# Side-chain changes in a nanobody designed against ExbD

Target, the gammaproteobacterial biopolymer transporter ExbD: MTSSFVRESGVEVNRPTAAHAVSQKQAGIFVAITAANDIYIDKRQVDVERVQATLEHLLLDQPDASLVIQADEHAFNGTVVKVMDAAKGAGVKNIALAAEKP

Starting nanobody: QVQLVESGGGLVQAGDSLRLSCAASGRSLRFYDLGWFRQAPGKERERVASISAGSGSTDYADSVKGRFTISRDNAKRTLYLQMNTLKPEDTAVYYCAAEDLIGKLYWGQGTQVTVSS

Modelled complex:
């Protein structure tokens, strides 16, 4: 949840002024897979071997988060499958592949 | 490569409202964090407002909270900034910005907003 537009300094940004009755679900976690088969989570490149652990960490704060994978059309299917497998291993319950073309 | 074009700037009186638009071409805005920035003469560019790709969570600079509203329409590929109760200190060139999922930034060319007293 890091953006160049906003330097996140703490988790209280997600705490609404209304009581905790407002859903604490976050929007989905986005994973990007580039044409070079690099994997990005939260704007940072992540080695494929660390994807599961990275997602496990994010799920601690957002246990019901869905995952959306945006893969370049030239990314290898094998890389996409590895990311999906890592997400399942991390406990992500809903995984979607976005087929948005340039 | 998303291309961004701002519009809606102009000369207005203090207290007026103005709505800026940022049209995106070539790509859907769904996967972009979006923001408005401004730069007054002799000052550094500053963030005015942002809206996240995932949650749609918004954030505002303290100087504009309660007066400005950022919104996005992914179907129209457009980002908006509604500016109410404008003040002379809001005078600046306003820029639309987009950040993709790998952190690459795209900028528009800017639109001038001038608020006279």
């Amino acid at each position: 949840m890091t953006s160049s537009f906003v330097r996140e300094s703490g988790v209280e940004v997600n705490r609404p002024t209304a009581a905790h009755a407002v859903s604490q679900k976050q929007a989905g976690i986005f994973v990007a897979i580039t044409a070079a088969n690099d994997i990005y989570i939260d704007k940072r490149q992540v080695d494929v071997e660390r994807v599961q652990a990275t997602l496990e960490h994010l799920l601690l704060d957002q246990p019901d988060a869905s995952l959306v994978i945006q893969a370049d059309e030239h990314a290898f299917n094998g890389t996409v499958v590895k990311v999906m497998d890592a997400a399942k291993g991390a406990g992500v319950k809903n995984i979607a592949l976005a087929a948005e073309k340039p | 490569q998303v291309q961004l074009v701002e519009s809606g700037g102009g000369l207005v009186q203090a207290g007026d409202s103005l709505r800026l638009s940022c049209a995106a071409s070539g790509r859907s805005l769904r996967f972009y964090d979006l923001g408005w920035f401004r730069q007054a003469p002799g000052k550094e560019r500053e963030r005015v407002a942002s809206i996240s790709a995932g949650s749609g969570s918004t954030d505002y600079a303290d100087s504009v909270k309660g007066r400005f509203t950022i919104s996005r329409d992914n179907a129209k590929r457009t980002l908006y900034l509604q500016m109410n109760t404008l003040k002379p200190e809001d005078t600046a060139v306003y820029y639309c910005a987009a950040e993709d999922l790998i952190g690459k930034l795209y900028w528009g060319q800017g639109t001038q907003v001038t608020v006279s007293s």

The site on the target includes an N-terminal loop around Phe5, a strand surface formed by Phe30, Ala32, Val68, Gln70 and Ala98, and nearby Tyr40, Lys43 and Glu100. Initially, the binder surrounds Phe5 with framework and CDR residues, covers the strands with Phe31 and Leu101, and pairs Asp33 and Glu99 with Lys43.

All structures and outcomes here are computed, and none is measured. Residues are numbered sequentially along each chain, not by an antibody scheme. Each variant is built on and compared with the working design, the best one so far.

## Ser28→Asn and Glu99→Thr

The variant with Ser28→Asn in CDR1 and Glu99→Thr in CDR3 has impaired predicted binding. Position 28 loses its backbone hydrogen bond to target Glu100. Threonine still touches target Phe5 and Lys43 but, being short and neutral, gives up the salt bridge to Lys43 and the hydrogen bonds to Ser3 and Ser4. The pose shifts, and either change could be responsible.

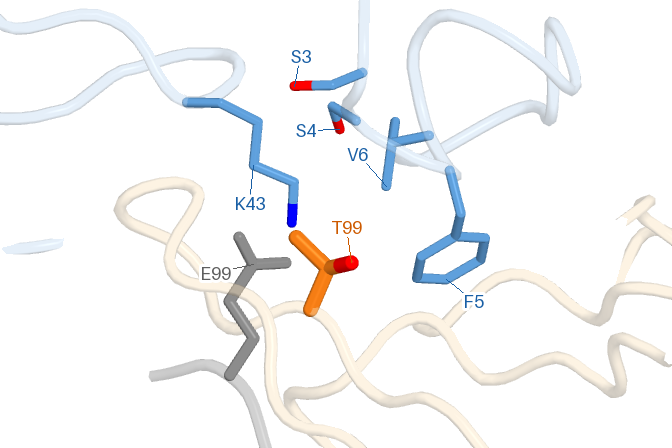
Glu99→Thr beside target Ser3, Ser4, Phe5 and Lys43, with the old side chain gray, the new one orange and target residues blue. These views use one predicted model apiece and draw its polar contacts as dashes; the text counts only contacts that most of the models share.

## Ser52→Phe

The Ser52→Phe change in CDR2 seems to hurt modelled binding. Serine has no steady contact, and the ring only grazes target Phe5. The binder shifts and its Glu99 stops packing on target Ser4, so the added bulk apparently earns little here.

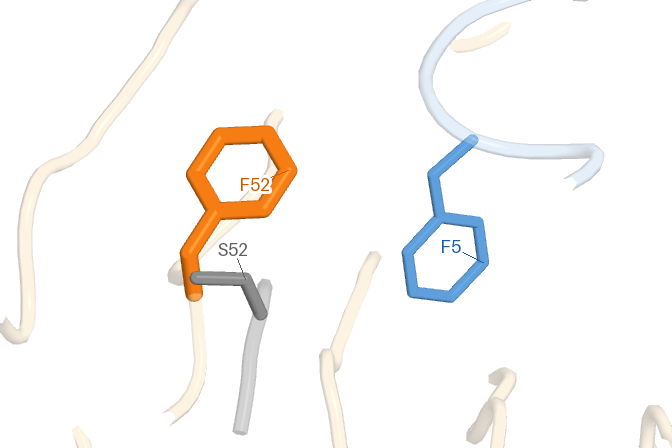
Ser52→Phe near target Phe5.

## Leu101→Asp

Predicted binding after Leu101→Asp in CDR3 is far worse than that of the working design. Leucine rests on target Phe30, Ala32 and Gln70, whereas the variant has no reliable pose. A short carboxylate is probably a poor cover for this largely nonpolar patch.

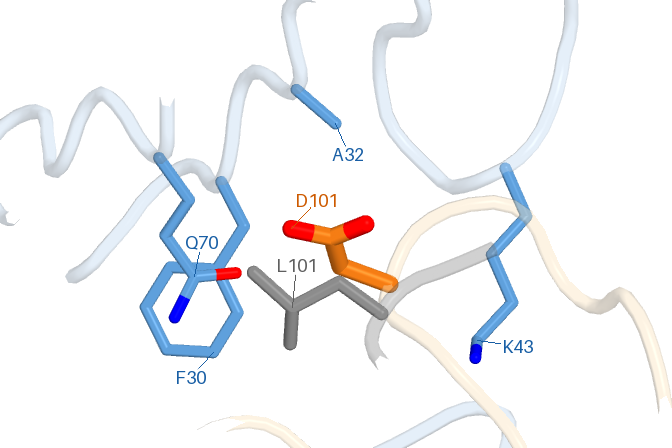
Leu101→Asp with target Phe30, Ala32, Lys43 and Gln70.

## Asp100→Glu

The Asp100→Glu variant is severely impaired in computed binding. Binder Asp100, in CDR3, makes a backbone hydrogen bond to target Lys43, but with glutamate the binder cannot be confidently placed. The contacts do not explain why a slightly longer acid costs so much.

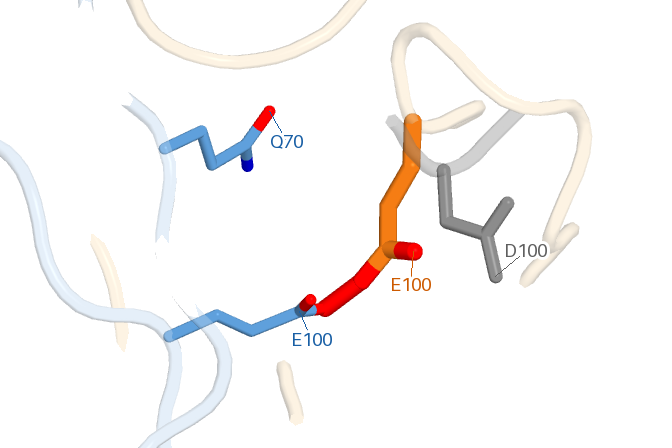
Asp100→Glu with target Gln70 and Glu100.

## Phe31→Glu and Ala98→Val

Together, Phe31→Glu in CDR1 and Ala98→Val in CDR3 seem to hurt predicted binding badly, leaving the pose uncertain. Binder Phe31 lies against target Phe30, Gln70 and Ala98, while the binder's own Ala98 only brushes target Phe5. Replacing the ring with a charge is the likelier cause, although valine is not tested alone.

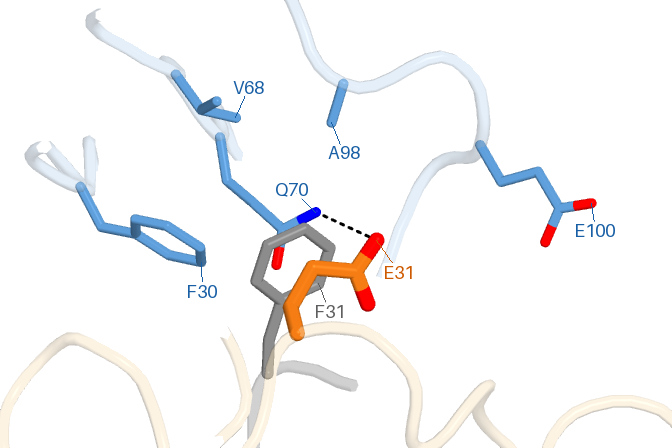
Phe31→Glu with target Phe30, Val68, Gln70, Ala98 and Glu100.

## Ser28→Asp and Arg30→Lys

Expected binding after Ser28→Asp and Arg30→Lys, both in CDR1, is worse than that of the working design. The backbone hydrogen bond to target Glu100 disappears again, and aspartate may also repel that residue. Lysine merely trades a glancing contact with target Val68 for one with Phe30.

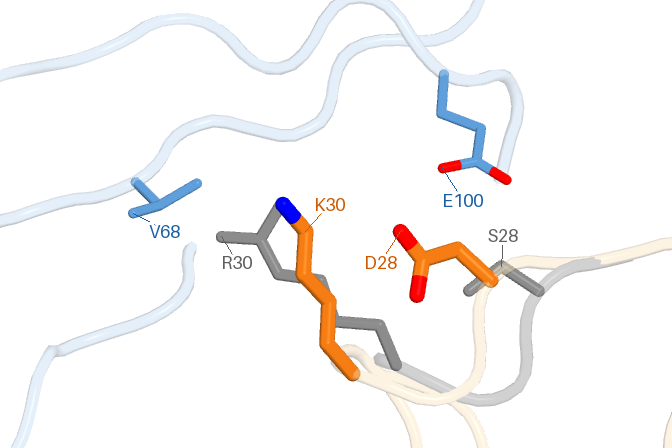
Ser28→Asp and Arg30→Lys near target Val68 and Glu100.

## Arg30→Tyr and Gly54→Thr

The variant with Arg30→Tyr in CDR1 and Gly54→Thr in CDR2 has improved predicted binding. Both original residues hardly reach the target. Tyrosine now packs against target Phe30, and threonine against Gly28 and Phe30. Fuller burial of the Phe30 ring plausibly explains the gain, though the credit cannot be divided. Both changes enter the working design.

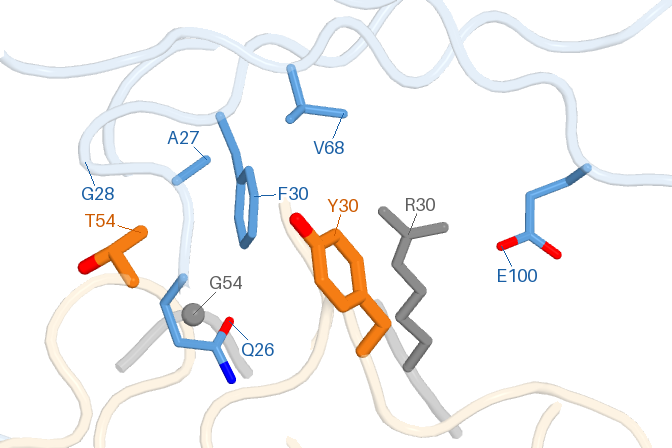
Arg30→Tyr and Gly54→Thr around target Gly28, Phe30 and Val68.

## Leu34→Asp and Glu99→Tyr

Combining Leu34→Asp in CDR1 with Glu99→Tyr seems to hurt modelled binding greatly, and no dependable pose emerges. Glu99 hydrogen-bonds to target Ser3 and fits against Phe5 and Lys43, where tyrosine may be too bulky. Leu34 scarcely meets the target, but a charge at this typically inward-facing position could disturb the nanobody fold.

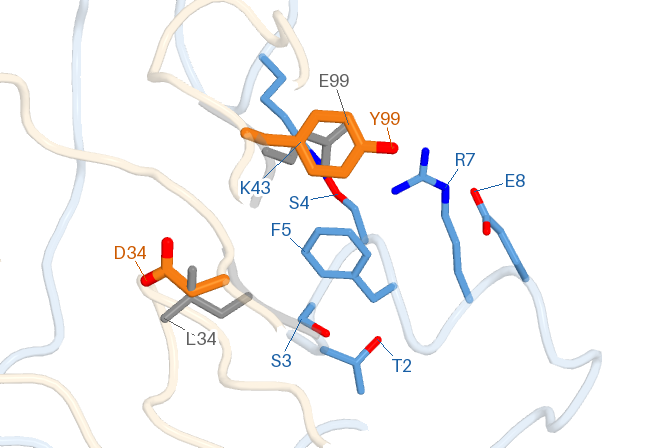
Leu34→Asp and Glu99→Tyr with target Ser3, Ser4, Phe5 and Lys43.

## Leu101→Arg

Predicted binding after Leu101→Arg is better than that of the working design, and the change is kept. Arginine retains contact with target Phe30, perhaps through its long aliphatic stem or flat guanidinium group, but leaves Ala32 and Gln70. In the shifted pose, binder Phe31 gains packing on target Glu100. The contacts explain the gain only partly, since arginine sits near the like charge of target Lys43 and binder Asp100 loses its hydrogen bond to that lysine.

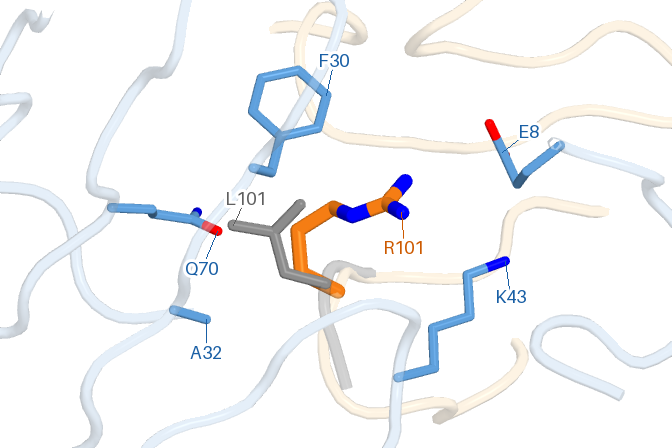
Leu101→Arg with target Phe30, Ala32, Lys43 and Gln70.

## Ser55→Asn and Arg101→Val

The variant with Ser55→Asn in CDR2 and Arg101→Val is strongly impaired in computed binding. Position 55 is marginal before and after. Valine packs on target Phe30 and Ala32, but the pose moves, separating binder Phe31 from target Glu100 and breaking the bond from binder Glu99 to target Ser3. Length may matter more than hydrophobicity at 101, although Asn55 could contribute.

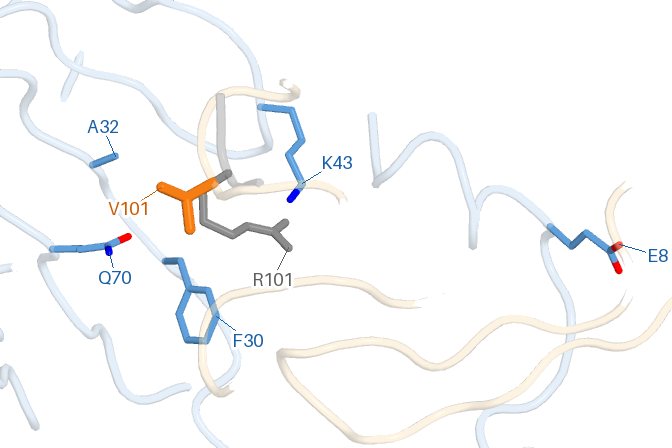
Arg101→Val with target Phe30, Ala32, Lys43 and Gln70.

## Tyr30→Trp

The Tyr30→Trp change seems to hurt predicted binding substantially. Tyrosine rests on target Phe30 and Val68, while tryptophan only skims Phe30. The binder shifts and its Glu99 loses target Ser3, suggesting that the larger ring does not fit.

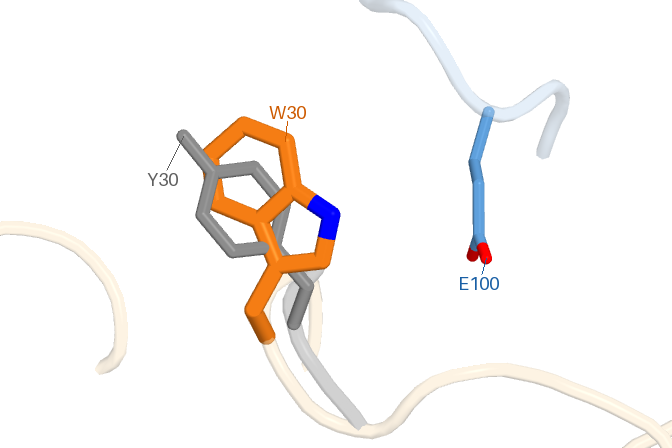
Tyr30→Trp near target Glu100, with the earlier binder superposed on the new pose.

## Tyr30→Ser and Phe31→Tyr

Expected binding after Tyr30→Ser and Phe31→Tyr is far worse than that of the working design, and the pose becomes unreliable. Both original rings contact target Phe30 and Val68, with Phe31 also reaching Gln70, Ala98 and Glu100. Serine removes one ring and tyrosine adds a hydroxyl to the other, so lost packing or a buried polar group could be responsible.

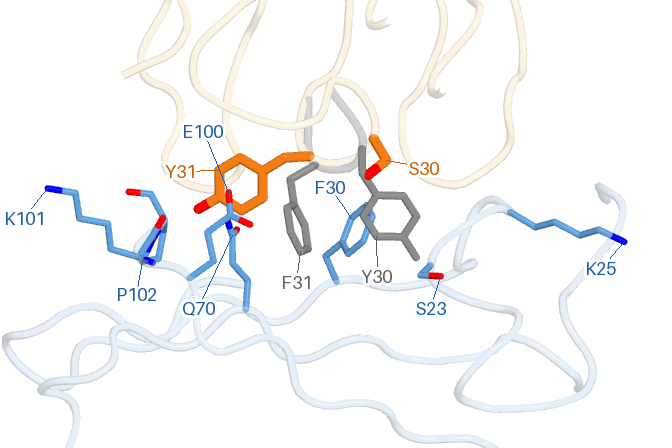
Tyr30→Ser and Phe31→Tyr with target Phe30, Gln70 and Glu100, the variant superposed on the earlier pose.

## Arg27→Lys and Ala53→Ser

The variant with Arg27→Lys in CDR1 and Ala53→Ser in CDR2 has greatly impaired predicted binding. Lysine keeps arginine's hydrogen bond to the backbone of target Lys101 but loses the packing and salt bridge with Glu100. Serine gives up alanine's faint contacts with target Ala27 and Phe30, and the pose shifts. Charge alone may not substitute for arginine's broad guanidinium group, though the changes are not separated.

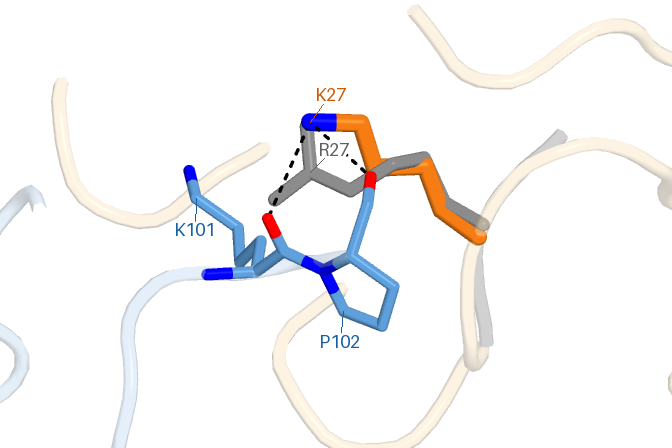
Arg27→Lys beside target Lys101 and Pro102, with the earlier binder superposed on the new pose.

## Thr54→Asp and Leu105→Pro

Pairing Thr54→Asp with Leu105→Pro in CDR3 seems to do little to modelled binding. Aspartate keeps packing on target Phe30 but not Gly28, and proline loses leucine's contact with target Phe5. New packing of binder Ala53 on target Phe30 in the shifted pose may compensate. Neither change is kept.

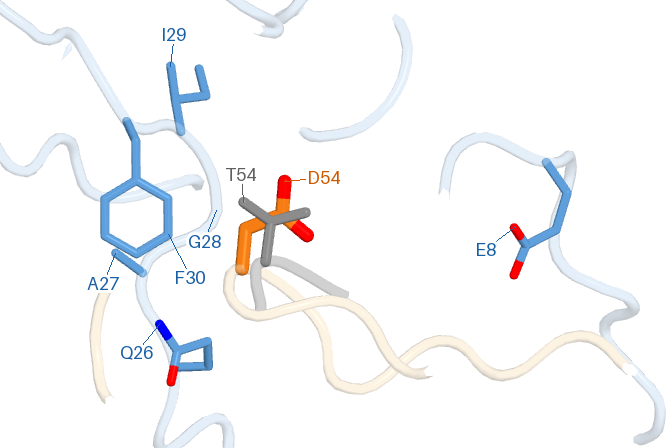
Thr54→Asp with target Ala27, Gly28 and Phe30.

## Ser52→Phe and Asp100→Asn

Predicted binding after Ser52→Phe and Asp100→Asn is better than that of the working design, and both are retained. Phenylalanine exchanges the hydrogen bond that serine now makes to target Glu8 for packing on Phe5 and Val6. Asparagine, like aspartate, only lightly touches target Lys43, and also brushes Pro102. The same ring was unfavorable alone in the starting design, so the gain may depend on the intervening changes, on Asn100, or on both.

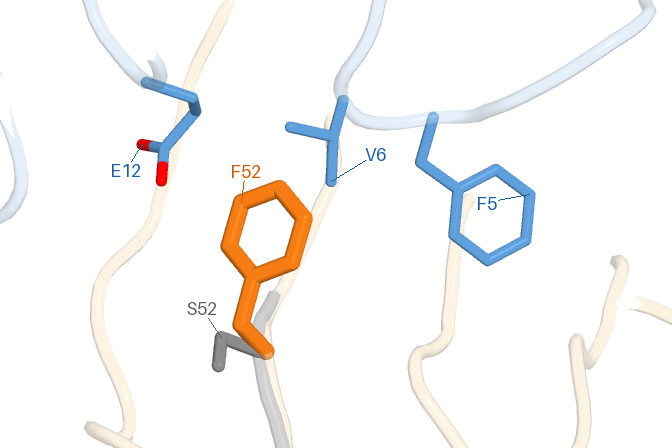
Ser52→Phe with target Phe5, Val6 and Glu12, the earlier binder superposed on the new pose.

## Ser57→Pro and Leu105→Gln

The variant with Ser57→Pro in CDR2 and Leu105→Gln is impaired in computed binding. Serine barely reaches target Glu12, whereas proline packs on Ala27. Glutamine preserves contact with target Phe5, adds Thr2 and hydrogen-bonds to the Ser3 backbone. However, the pose shifts, binder Tyr30 leaves target Phe30, and binder Thr54 loses its backbone hydrogen bond to target Gly28.

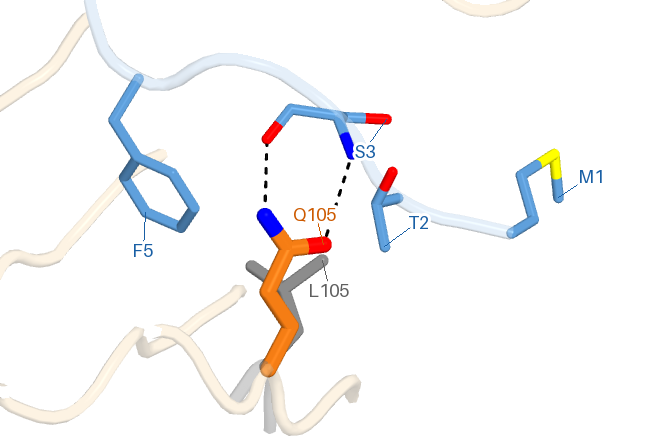
Leu105→Gln with target Met1, Thr2, Ser3 and Phe5.

## Leu105→Gln

Alone, Leu105→Gln seems to leave predicted binding about the same, and it is not kept. Glutamine makes the same new contacts, possibly offset by the loss of binder Asp33 from target Phe5 and of the Thr54 backbone bond. Binder Tyr30 stays on target Phe30. This implicates Pro57 in the preceding decline, perhaps because it constrains CDR2.

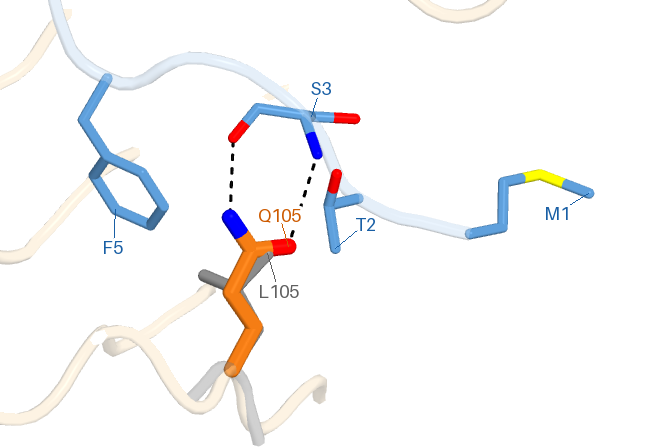
Leu105→Gln as a single change, with target Met1, Thr2, Ser3 and Phe5.

## The final design

The best design carries Arg30→Tyr, Ser52→Phe, Gly54→Thr, Asp100→Asn and Leu101→Arg. Its interface is confidently modelled, and its predicted binding is far better than that of the starting nanobody.

Final sequence: QVQLVESGGGLVQAGDSLRLSCAASGRSLYFYDLGWFRQAPGKERERVASIFATSGSTDYADSVKGRFTISRDNAKRTLYLQMNTLKPEDTAVYYCAAENRIGKLYWGQGTQVTVSS

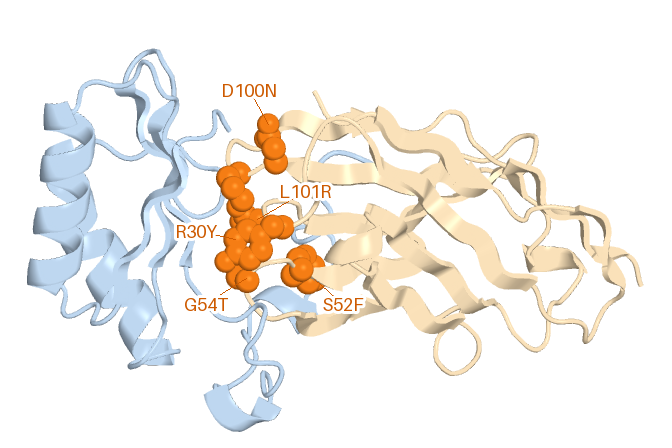
The final complex, with the target pale blue, the binder pale orange and side chains that differ from the start as orange spheres.

## What the target wants from a binder

The predictions favor enclosing two target phenylalanines. Phe30 is covered by binder Tyr30, Phe31, Ala53, Thr54 and Arg101, a combination of single aromatic rings, compact CDR2 residues and a long CDR3 side chain. Phe5 is surrounded by binder Asp33, Phe37, Arg47, Phe52, Ala97, Glu99 and Leu105. Of these, Phe52 appears to depend on context, and position 105 tolerates glutamine.

Around these patches, the favored design pairs binder Arg27 with target Glu100, and binder Asp33 and Glu99 with target Lys43. Binder Ile102 packs on target Tyr40 and Pro102.

The predictions disfavor tryptophan at binder position 30, glutamate at 100, aspartate at 101 and probably proline at 57. Evidence from paired changes also argues, less firmly, against valine at 101 and against replacing Arg27, Ser28, Phe31, Leu34 or Glu99.